# A helical minibinder against a Vibrio aminoacyl-tRNA deacylase

The target, an aminoacyl-tRNA deacylase from Vibrio: MNPNRDSQVLEFLRQQQVPHRLLLQQEAAVTIAAAAILRGVRPAQMVKCILLRDMRERYALACVPGDLSVDPKKVRSYLGWKRMTCATRDQVLQVTGYAVGAVPPLQLKTPMPILFDPKITQEPEITISSGHLYASIAMQVNDLVQLVQPSLISIHREPLFD

The starting binder, 63 residues long: SLEEELKKAAKKAIKKAFKEFQKELAKRAAGLSPEEIEKKKKRFLEDQYQDHDLEHKEPPLKQ

Modelled complex:
Amino acid sequence: MNPNRDSQVLEFLRQQQVPHRLLLQQEAAVTIAAAAILRGVRPAQMVKCILLRDMRERYALACVPGDLSVDPKKVRSYLGWKRMTCATRDQVLQVTGYAVGAVPPLQLKTPMPILFDPKITQEPEITISSGHLYASIAMQVNDLVQLVQPSLISIHREPLFD
Amino acid sequence: SLEEELKKAAKKAIKKAFKEFQKELAKRAAGLSPEEIEKKKKRFLEDQYQDHDLEHKEPPLKQ
Repeated sequence: MNPNRDSQVLEFLRQQQVPHRLLLQQEAAVTIAAAAILRGVRPAQMVKCILLRDMRERYALACVPGDLSVDPKKVRSYLGWKRMTCATRDQVLQVTGYAVGAVPPLQLKTPMPILFDPKITQEPEITISSGHLYASIAMQVNDLVQLVQPSLISIHREPLFD
Repeated sequence: SLEEELKKAAKKAIKKAFKEFQKELAKRAAGLSPEEIEKKKKRFLEDQYQDHDLEHKEPPLKQ
């Protein structure tokens, strides 16, 4: 599979004439730290997208910098929803159309609320997944925000240590 | 399959990361109650599982 030809995210960016760079890698990254190394960026420059669901099968995509974690309580408080948890790997694929580890905040199979932590915008250039495990996309954060039109809301967990 | 291999690799990476976290926690444990230590362990594992979209097997997370 050639991500440059078979990624609907890349096709969308080309159609919208959004500047971007394709970052190819020879292996799938298993951890955020490994992904950052393979992309040649800091974890803070990665936009990590976590699919959450509530007990009524409603889904939201919660996005934070790669070096932070999503706080589901902040997400549900903002949405006015009840208890939320991470979607299962099967649900991620079925709901977003992408495998876990390859979910971008664009071109999702199912419409849903998309939330960006404002700390994402502290990096002028960021990376997102392409929808394929061997490819990511570098682009300007302001272009991503314009395309996604997310809710900008603080949803990251506080650090474990000061 | 690739998916199963990545899932197995993710679980192995979480186990390794938790071992390293426990070493860091031990260095900082002075002044922490046993309850606080367990809360930090639980939080660390929840964050790791979140990054891999793996269900945390602890029963209270079912709620």

The site consisted largely of target loops, including those around Val30, Ser69 and Cys86 and the stretch from Arg157 to Phe161, together with Lys48 and Ile50 on a strand and Arg89 in a helix. The binder met it with two helices and a tail. All structures and binding changes here were computed, and none was measured. Each mutant was made from the best design so far, the reference, and compared with it.

## Around the target's Val30, Lys48 and Ile50

The first mutant changed lysine 7 to phenylalanine and glutamine 50 to tyrosine. The lysine had rested against the target's Arg89, while the glutamine lay among target Ile50, Val70 and Cys86, hydrogen bonding to the Val70 backbone. The predicted effect on binding was strongly negative. No reliable pose emerged. A tyrosine ring may be too bulky to reproduce the glutamine's fit, though either edit could have been responsible.

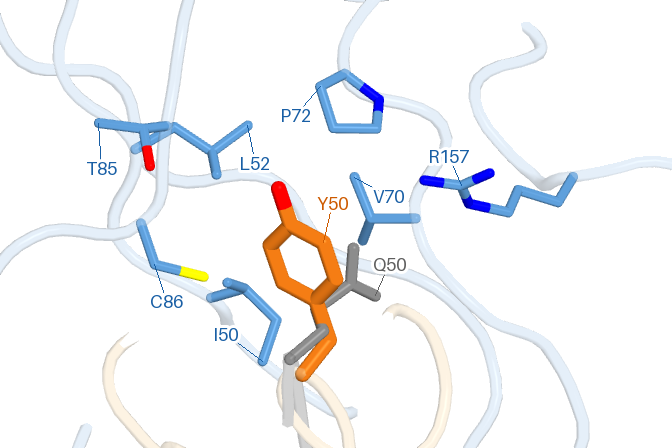
Glutamine 50 to tyrosine near target Ile50, Val70 and Cys86, with the old side chain gray, the new one orange and target residues blue. Each close-up shows one of several predicted models, with close polar atoms joined by dashes; only those that persist from model to model count as bonds in the text.

Alanine 9, which sat against the target's Val30, was changed to phenylalanine. With this edit, modelled binding came out weaker than for the reference. The ring found no partner beyond Val30, which suggests that the added bulk bought nothing.

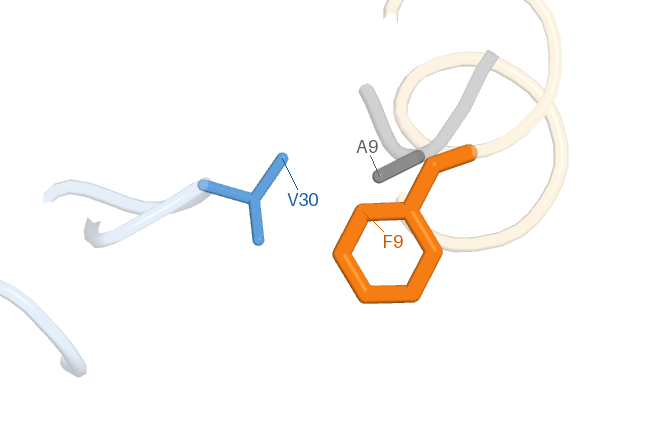
Alanine 9 to phenylalanine beside target Val30.

Next came aspartate 51 to arginine and aspartate 53 to isoleucine. The former had made a salt bridge with the target's Lys48, and the latter had touched target Val100. In this binder, the pair sharply reduced predicted binding. The complex could not be placed with confidence. An arginine facing a lysine would turn attraction into repulsion, but the isoleucine may also have contributed.

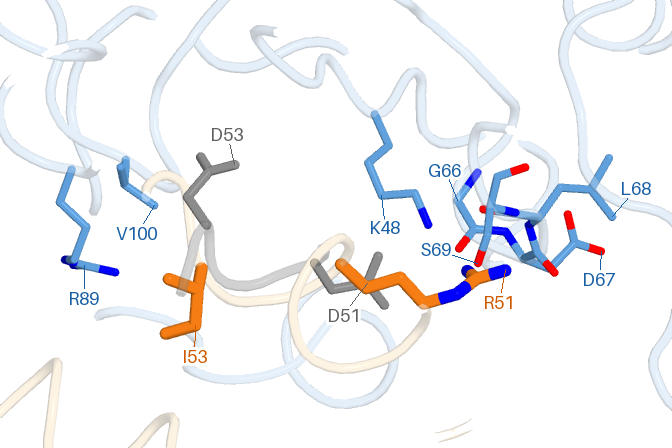
Overlay of aspartate 51 to arginine and aspartate 53 to isoleucine, near target Lys48, Arg89 and Val100.

Another mutant combined alanine 13 to methionine, aspartate 47 to glutamate and glutamine 50 to isoleucine. The alanine had grazed target Val30 and Thr31, the aspartate had touched Ser69 and paired with Arg157, and the glutamine had held the Val70 backbone. The computed affinity trailed that of the reference. The binder adopted a different pose, with the methionine on target Ala33 and Ile37, and the isoleucine along target Ala29 to Ile32 and Ala35. The glutamate hydrogen bonded to Ser69 and kept the salt bridge. Isoleucine has no side-chain amide, so the binder may have lost an anchor.

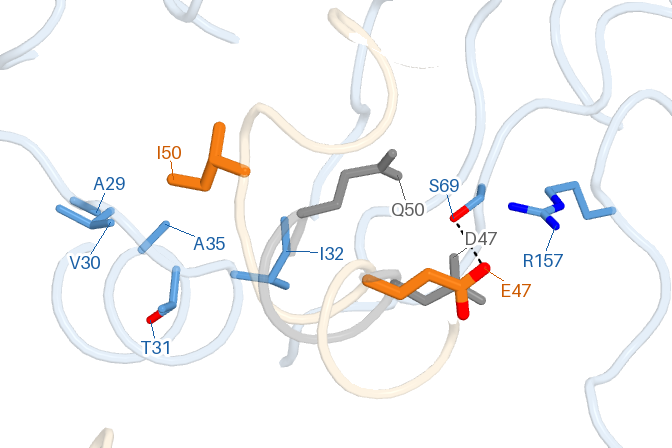
Overlay of glutamine 50 to isoleucine and aspartate 47 to glutamate, with target Val30, Ile32, Ser69 and Arg157.

Glutamine 50 to isoleucine was then paired with alanine 9 to isoleucine, replacing the residues that met target Val70 and Val30, respectively. The expected effect on binding was negative. Again the pose changed: the binder's Ile9 lay on target Ile37, and its Ile50 on target Val30 and Ile32, with a main-chain hydrogen bond to Val30. Both rearranged mutants lacked the glutamine, hinting that it helped set the binder's register.

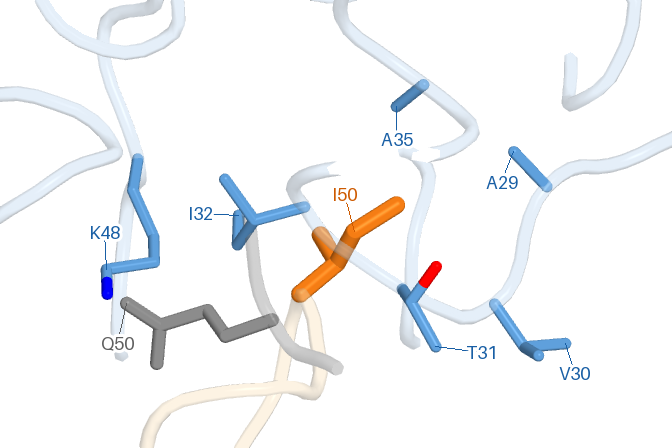
Overlay of glutamine 50 to isoleucine near target Val30, Thr31 and Ile32.

## The first helix and its neighbors

At the amino terminus, leucine 2 to phenylalanine accompanied glutamate 3 to valine. The leucine had only brushed the target's Tyr134, whereas the glutamate had formed a salt bridge with target Arg89. With these edits, predicted binding came out weaker than for the reference. The phenylalanine skimmed target Leu133 and Tyr134, and the valine hardly reached Arg89, so a charge pair seems to have been traded for very little.

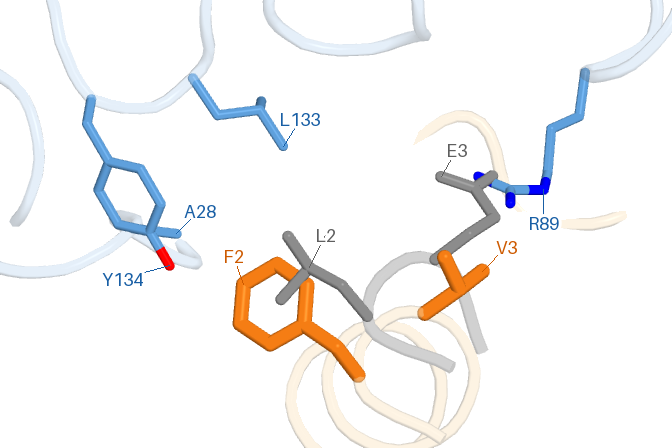
Leucine 2 to phenylalanine and glutamate 3 to valine, near target Arg89, Leu133 and Tyr134.

Glutamate 3 to arginine and leucine 25 to valine altered that same Arg89 partner and a residue resting on the target's Phe161. Together they reduced modelled binding. The valine stayed on Phe161, but the arginine paired with target Glu27 and the pose shifted. The binder's Leu2 and Leu6 gained contacts around Glu27, while its Ala9 and His52 left target Val30 and its Gln50 left target Cys86. The reversed charge plausibly drew the helix away from its original seat.

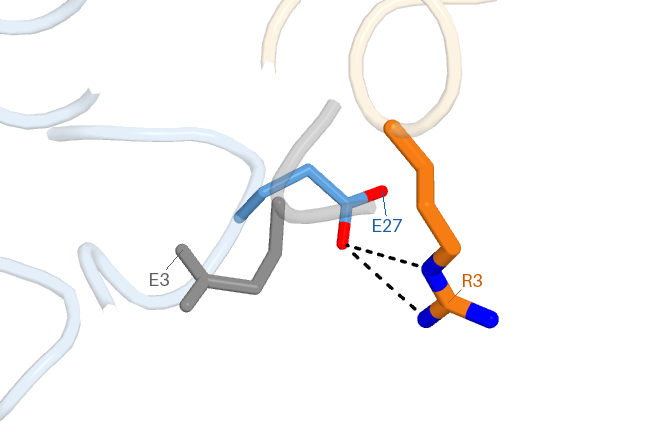
Overlay of glutamate 3 to arginine beside target Glu27.

The following mutant carried leucine 6 to isoleucine, lysine 7 to isoleucine and leucine 25 to glutamate, at positions touching target Ala28, Arg89 and Phe161, respectively. Its computed affinity fell far below that of the reference. There was no dependable pose to inspect. Branching near the backbone can strain a helix, and a carboxylate is a poor partner for an aromatic face, but these effects could not be separated.

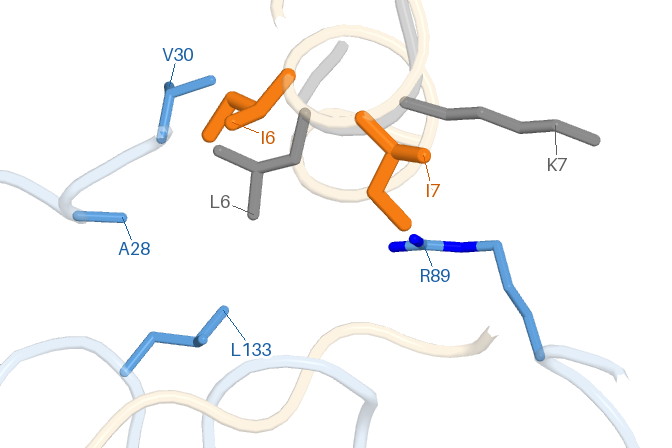
Overlay of leucine 6 and lysine 7, each to isoleucine, near target Ala28, Val30 and Arg89.

Leucine 2 to alanine and lysine 7 to serine shortened the side chains near target Tyr134 and Arg89. They came with lysine 40 to arginine, where the lysine had lain on target Leu160 and Phe161 and hydrogen bonded to the Leu160 backbone. The predicted effect was negative. The alanine had no lasting contact, the other two only grazed their partners, and the hydrogen bond was gone. A new salt bridge from binder Glu55 to target Arg53 apparently did not compensate.

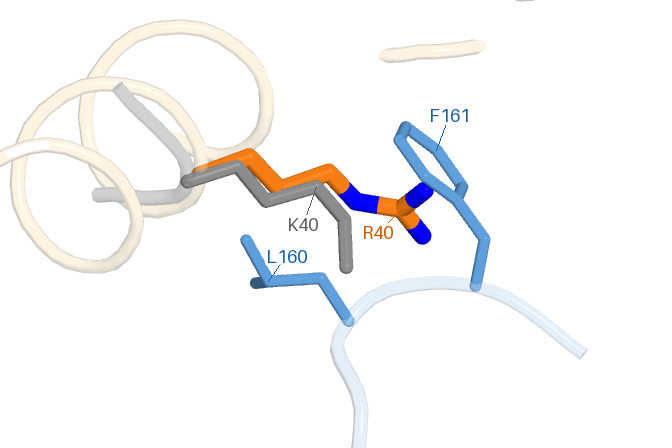
Lysine 40 to arginine beside target Leu160 and Phe161.

Glutamate 3 to glutamine, glutamine 50 to tyrosine and histidine 52 to methionine were tried together. Beyond the Arg89 salt bridge and the Val70 hydrogen bond, this involved a histidine that touched target Val30 and Thr31 and hydrogen bonded to the Val30 backbone and, through its own main chain, to Arg89. Modelled binding came out much weaker than for the reference. The placement was uncertain, perhaps because several polar anchors went at once.

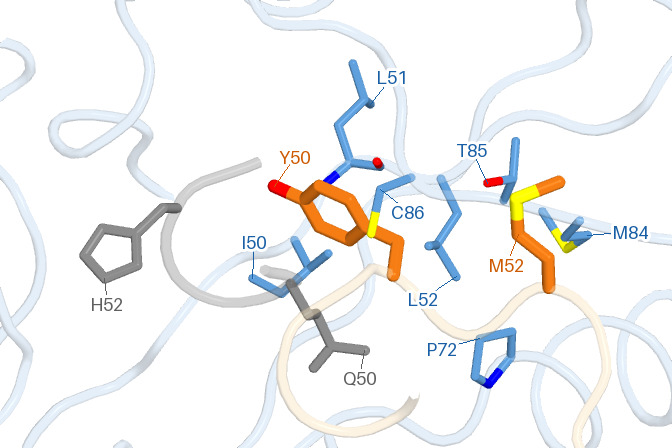
Overlay of glutamine 50 to tyrosine and histidine 52 to methionine, near target Ile50, Pro72 and Cys86.

Glutamate 3 to aspartate shortened the partner of target Arg89, and arginine 28 to glutamate changed a residue lying against target Phe161. In this binder, the two greatly reduced expected binding. No convincing complex formed. Aspartate might fall short of Arg89, and glutamate cannot stack on a ring as arginine can.

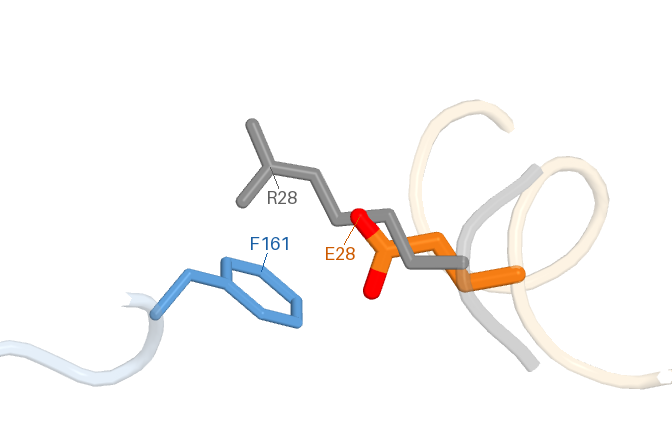
Overlay of arginine 28 to glutamate beside target Phe161.

## The helices and the target's Arg157 to Phe161 loop

One mutant combined alanine 10 to valine, arginine 43 to tryptophan and aspartate 47 to arginine. The alanine had been at the fringe of target Val30. The arginine had lain along target Arg157 and Leu160, despite the former's like charge, and bonded to the Glu158 backbone; the aspartate had paired with Arg157. Predicted affinity trailed the reference by a wide margin. The pose was unresolved, but putting a positive charge in place of Arg157's acidic partner was a likely liability.

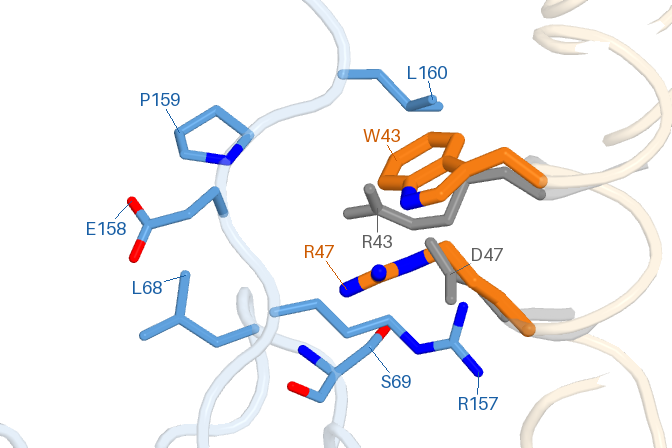
Overlay of arginine 43 to tryptophan and aspartate 47 to arginine, near target Ser69, Arg157 and Leu160.

Alanine 10, with its faint contact to target Val30, was also changed to glycine alone. The computed effect was roughly neutral. The glycine remained just within reach of Val30, so the methyl group probably contributed little.

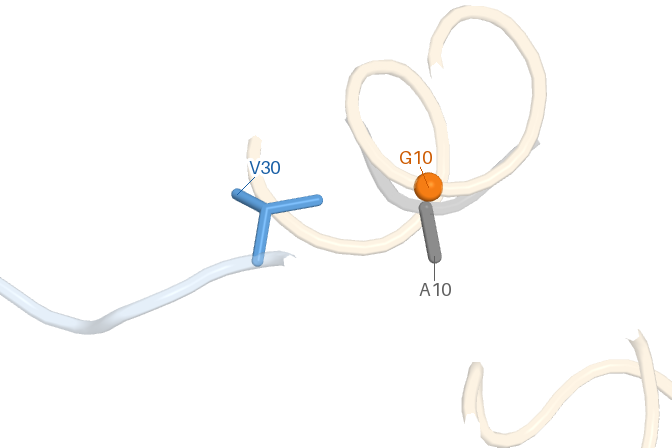
Alanine 10 to glycine beside target Val30.

Lysine 40 to phenylalanine and glutamate 46 to serine replaced a hydrogen-bond donor to the target's Leu160 backbone and a salt-bridge partner of its Arg157. With these edits, predicted binding came out far weaker than for the reference. No trustworthy pose was found. Neither replacement could supply the original interaction, which may have loosened the hold on this loop.

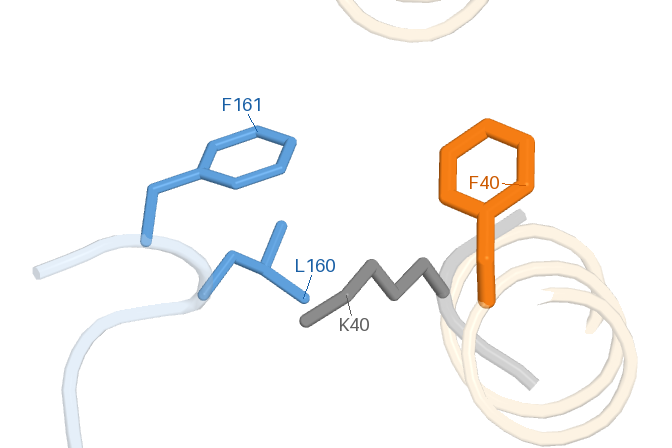
Overlay of lysine 40 to phenylalanine beside target Leu160 and Phe161.

Glutamate 5, which had no persistent contact with the target, was changed to arginine. This edit boosted modelled binding, and the mutant became the reference. The arginine made no persistent contact either, so the contacts did not explain the gain.

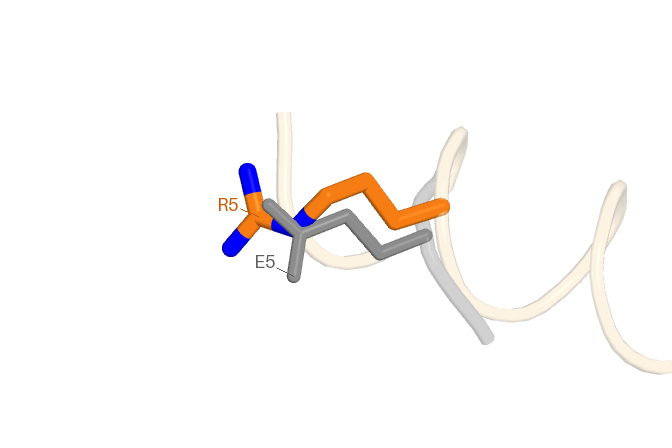
Glutamate 5 to arginine, with no target residue near enough to be drawn.

On that background, glutamate 24 to lysine joined aspartate 47 to glutamate. The first position had been clear of the target, and the second had touched target Ser69 and paired with Arg157. The expected affinity trailed that of the reference. The lysine reached target Phe161, while the glutamate lay against Ser69 and Arg157 without the salt bridge. Which edit mattered was unclear.

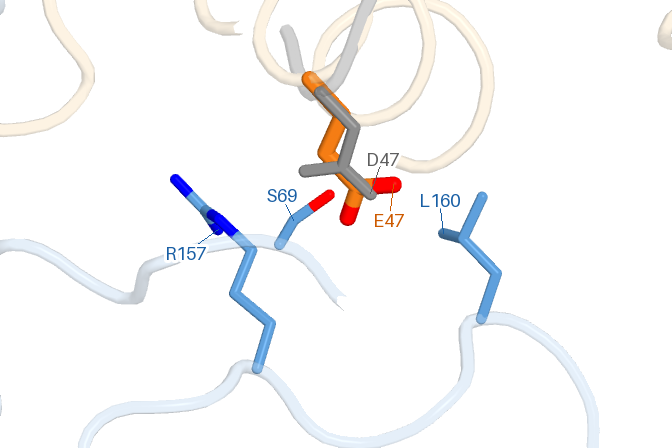
Aspartate 47 to glutamate near target Ser69, Arg157 and Leu160.

## The binder's tail

Leucine 6 to glutamine was combined with aspartate 53 to glycine and glutamate 55 to threonine. In the reference, the leucine had brushed target Ala28, Arg89 and Leu133, the aspartate had pressed on Val92 and Val100, and the glutamate had grazed Cys86. The predicted effect was positive, and all three edits were carried forward. The glutamine lightly touched target Arg89 and Leu133, the glycine skirted Ala87 to Arg89 and Val100, and the threonine had no stable contact. Binder Glu3 also came near the like-charged target Asp90. Removing a carboxylate from between valines may have helped, though no edit was isolated.

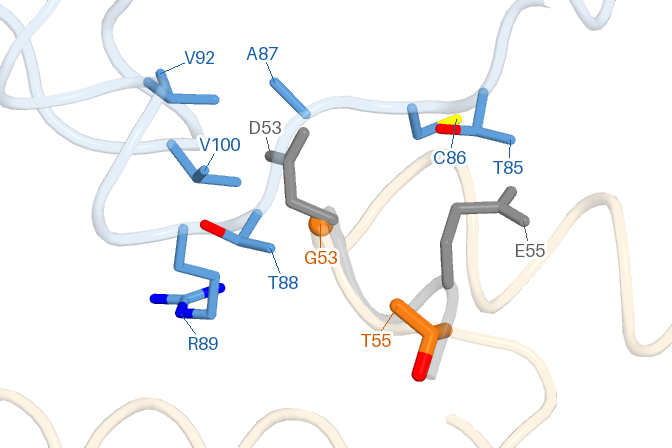
Aspartate 53 to glycine and glutamate 55 to threonine, near target Cys86, Arg89, Val92 and Val100.

Aspartate 47 to glutamate, at the contact with target Ser69 and Arg157, returned alongside proline 59 to leucine, a position away from the target. Computed binding came out stronger than for the reference, and this mutant took its place. The glutamate again lay on Ser69 and Arg157 without a salt bridge, and the leucine made no regular contact. The contacts offered no clear explanation, and since the glutamate had also appeared in mutants predicted to bind less well, it could not be given the credit.

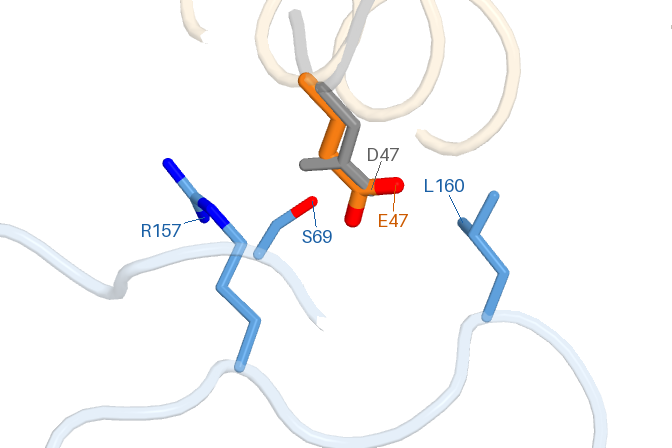
Aspartate 47 to glutamate, shown with target Ser69, Arg157 and Leu160.

Glycine 53, which in this reference shared a main-chain hydrogen bond with the target's Arg89, was changed to isoleucine. The edit sharply reduced predicted binding and was not kept. The isoleucine touched target Cys86, Thr88, Arg89 and Val100 and retained a hydrogen bond to Arg89. Elsewhere, however, binder Glu3 lost its salt bridge to Arg89, Leu54 came off that same target residue, and Asp51 no longer packed against target Lys48. The bulky side chain probably disturbed its neighbors more than its own packing repaid.

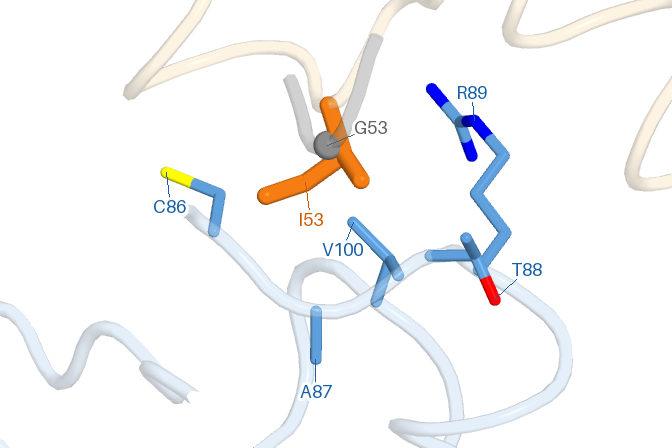
Glycine 53 to isoleucine among target Cys86, Thr88, Arg89 and Val100.

## What this target wants

The best design overall: SLEERQKKAAKKAIKKAFKEFQKELAKRAAGLSPEEIEKKKKRFLEEQYQDHGLTHKELPLKQ

It carried glutamate 5 to arginine, leucine 6 to glutamine, aspartate 47 to glutamate, aspartate 53 to glycine, glutamate 55 to threonine and proline 59 to leucine. Its interface was modelled with confidence, and its predicted binding was far better than that of the starting binder.

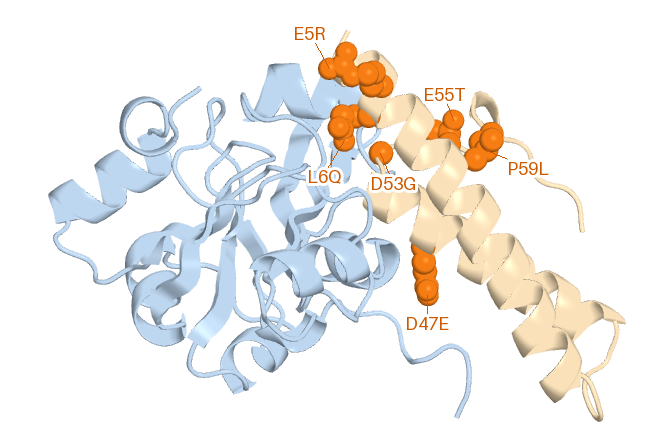
The final complex, target pale blue and binder pale orange, with side chains that differ from the start as orange spheres.

The predictions favored acidic binder residues opposite the target's positive charges: Glu3 for Arg89, Asp51 for Lys48, and Glu46 with an acid at position 47 for Arg157. They also favored polar side chains that reach the target's backbone, with binder Gln50 bonding to Val70, Lys40 to Leu160 and Arg43 to Glu158. The binder's Phe21, Leu25, Arg28 and Phe44 covered target Leu160 and Phe161, while its Lys7, His52 and Leu54 gathered around target Arg89. Much of this rested on grouped edits or on contacts alone.

The clearest single-edit evidence favored small residues, with alanine over phenylalanine at binder position 9 and glycine over isoleucine at 53, as well as an unexplained preference for arginine at 5. The predictions argued against reversing the charges that face the target's basic residues, replacing backbone-bonding side chains with hydrophobic ones, and adding bulk near target Val30 or Arg89 merely to gain contacts.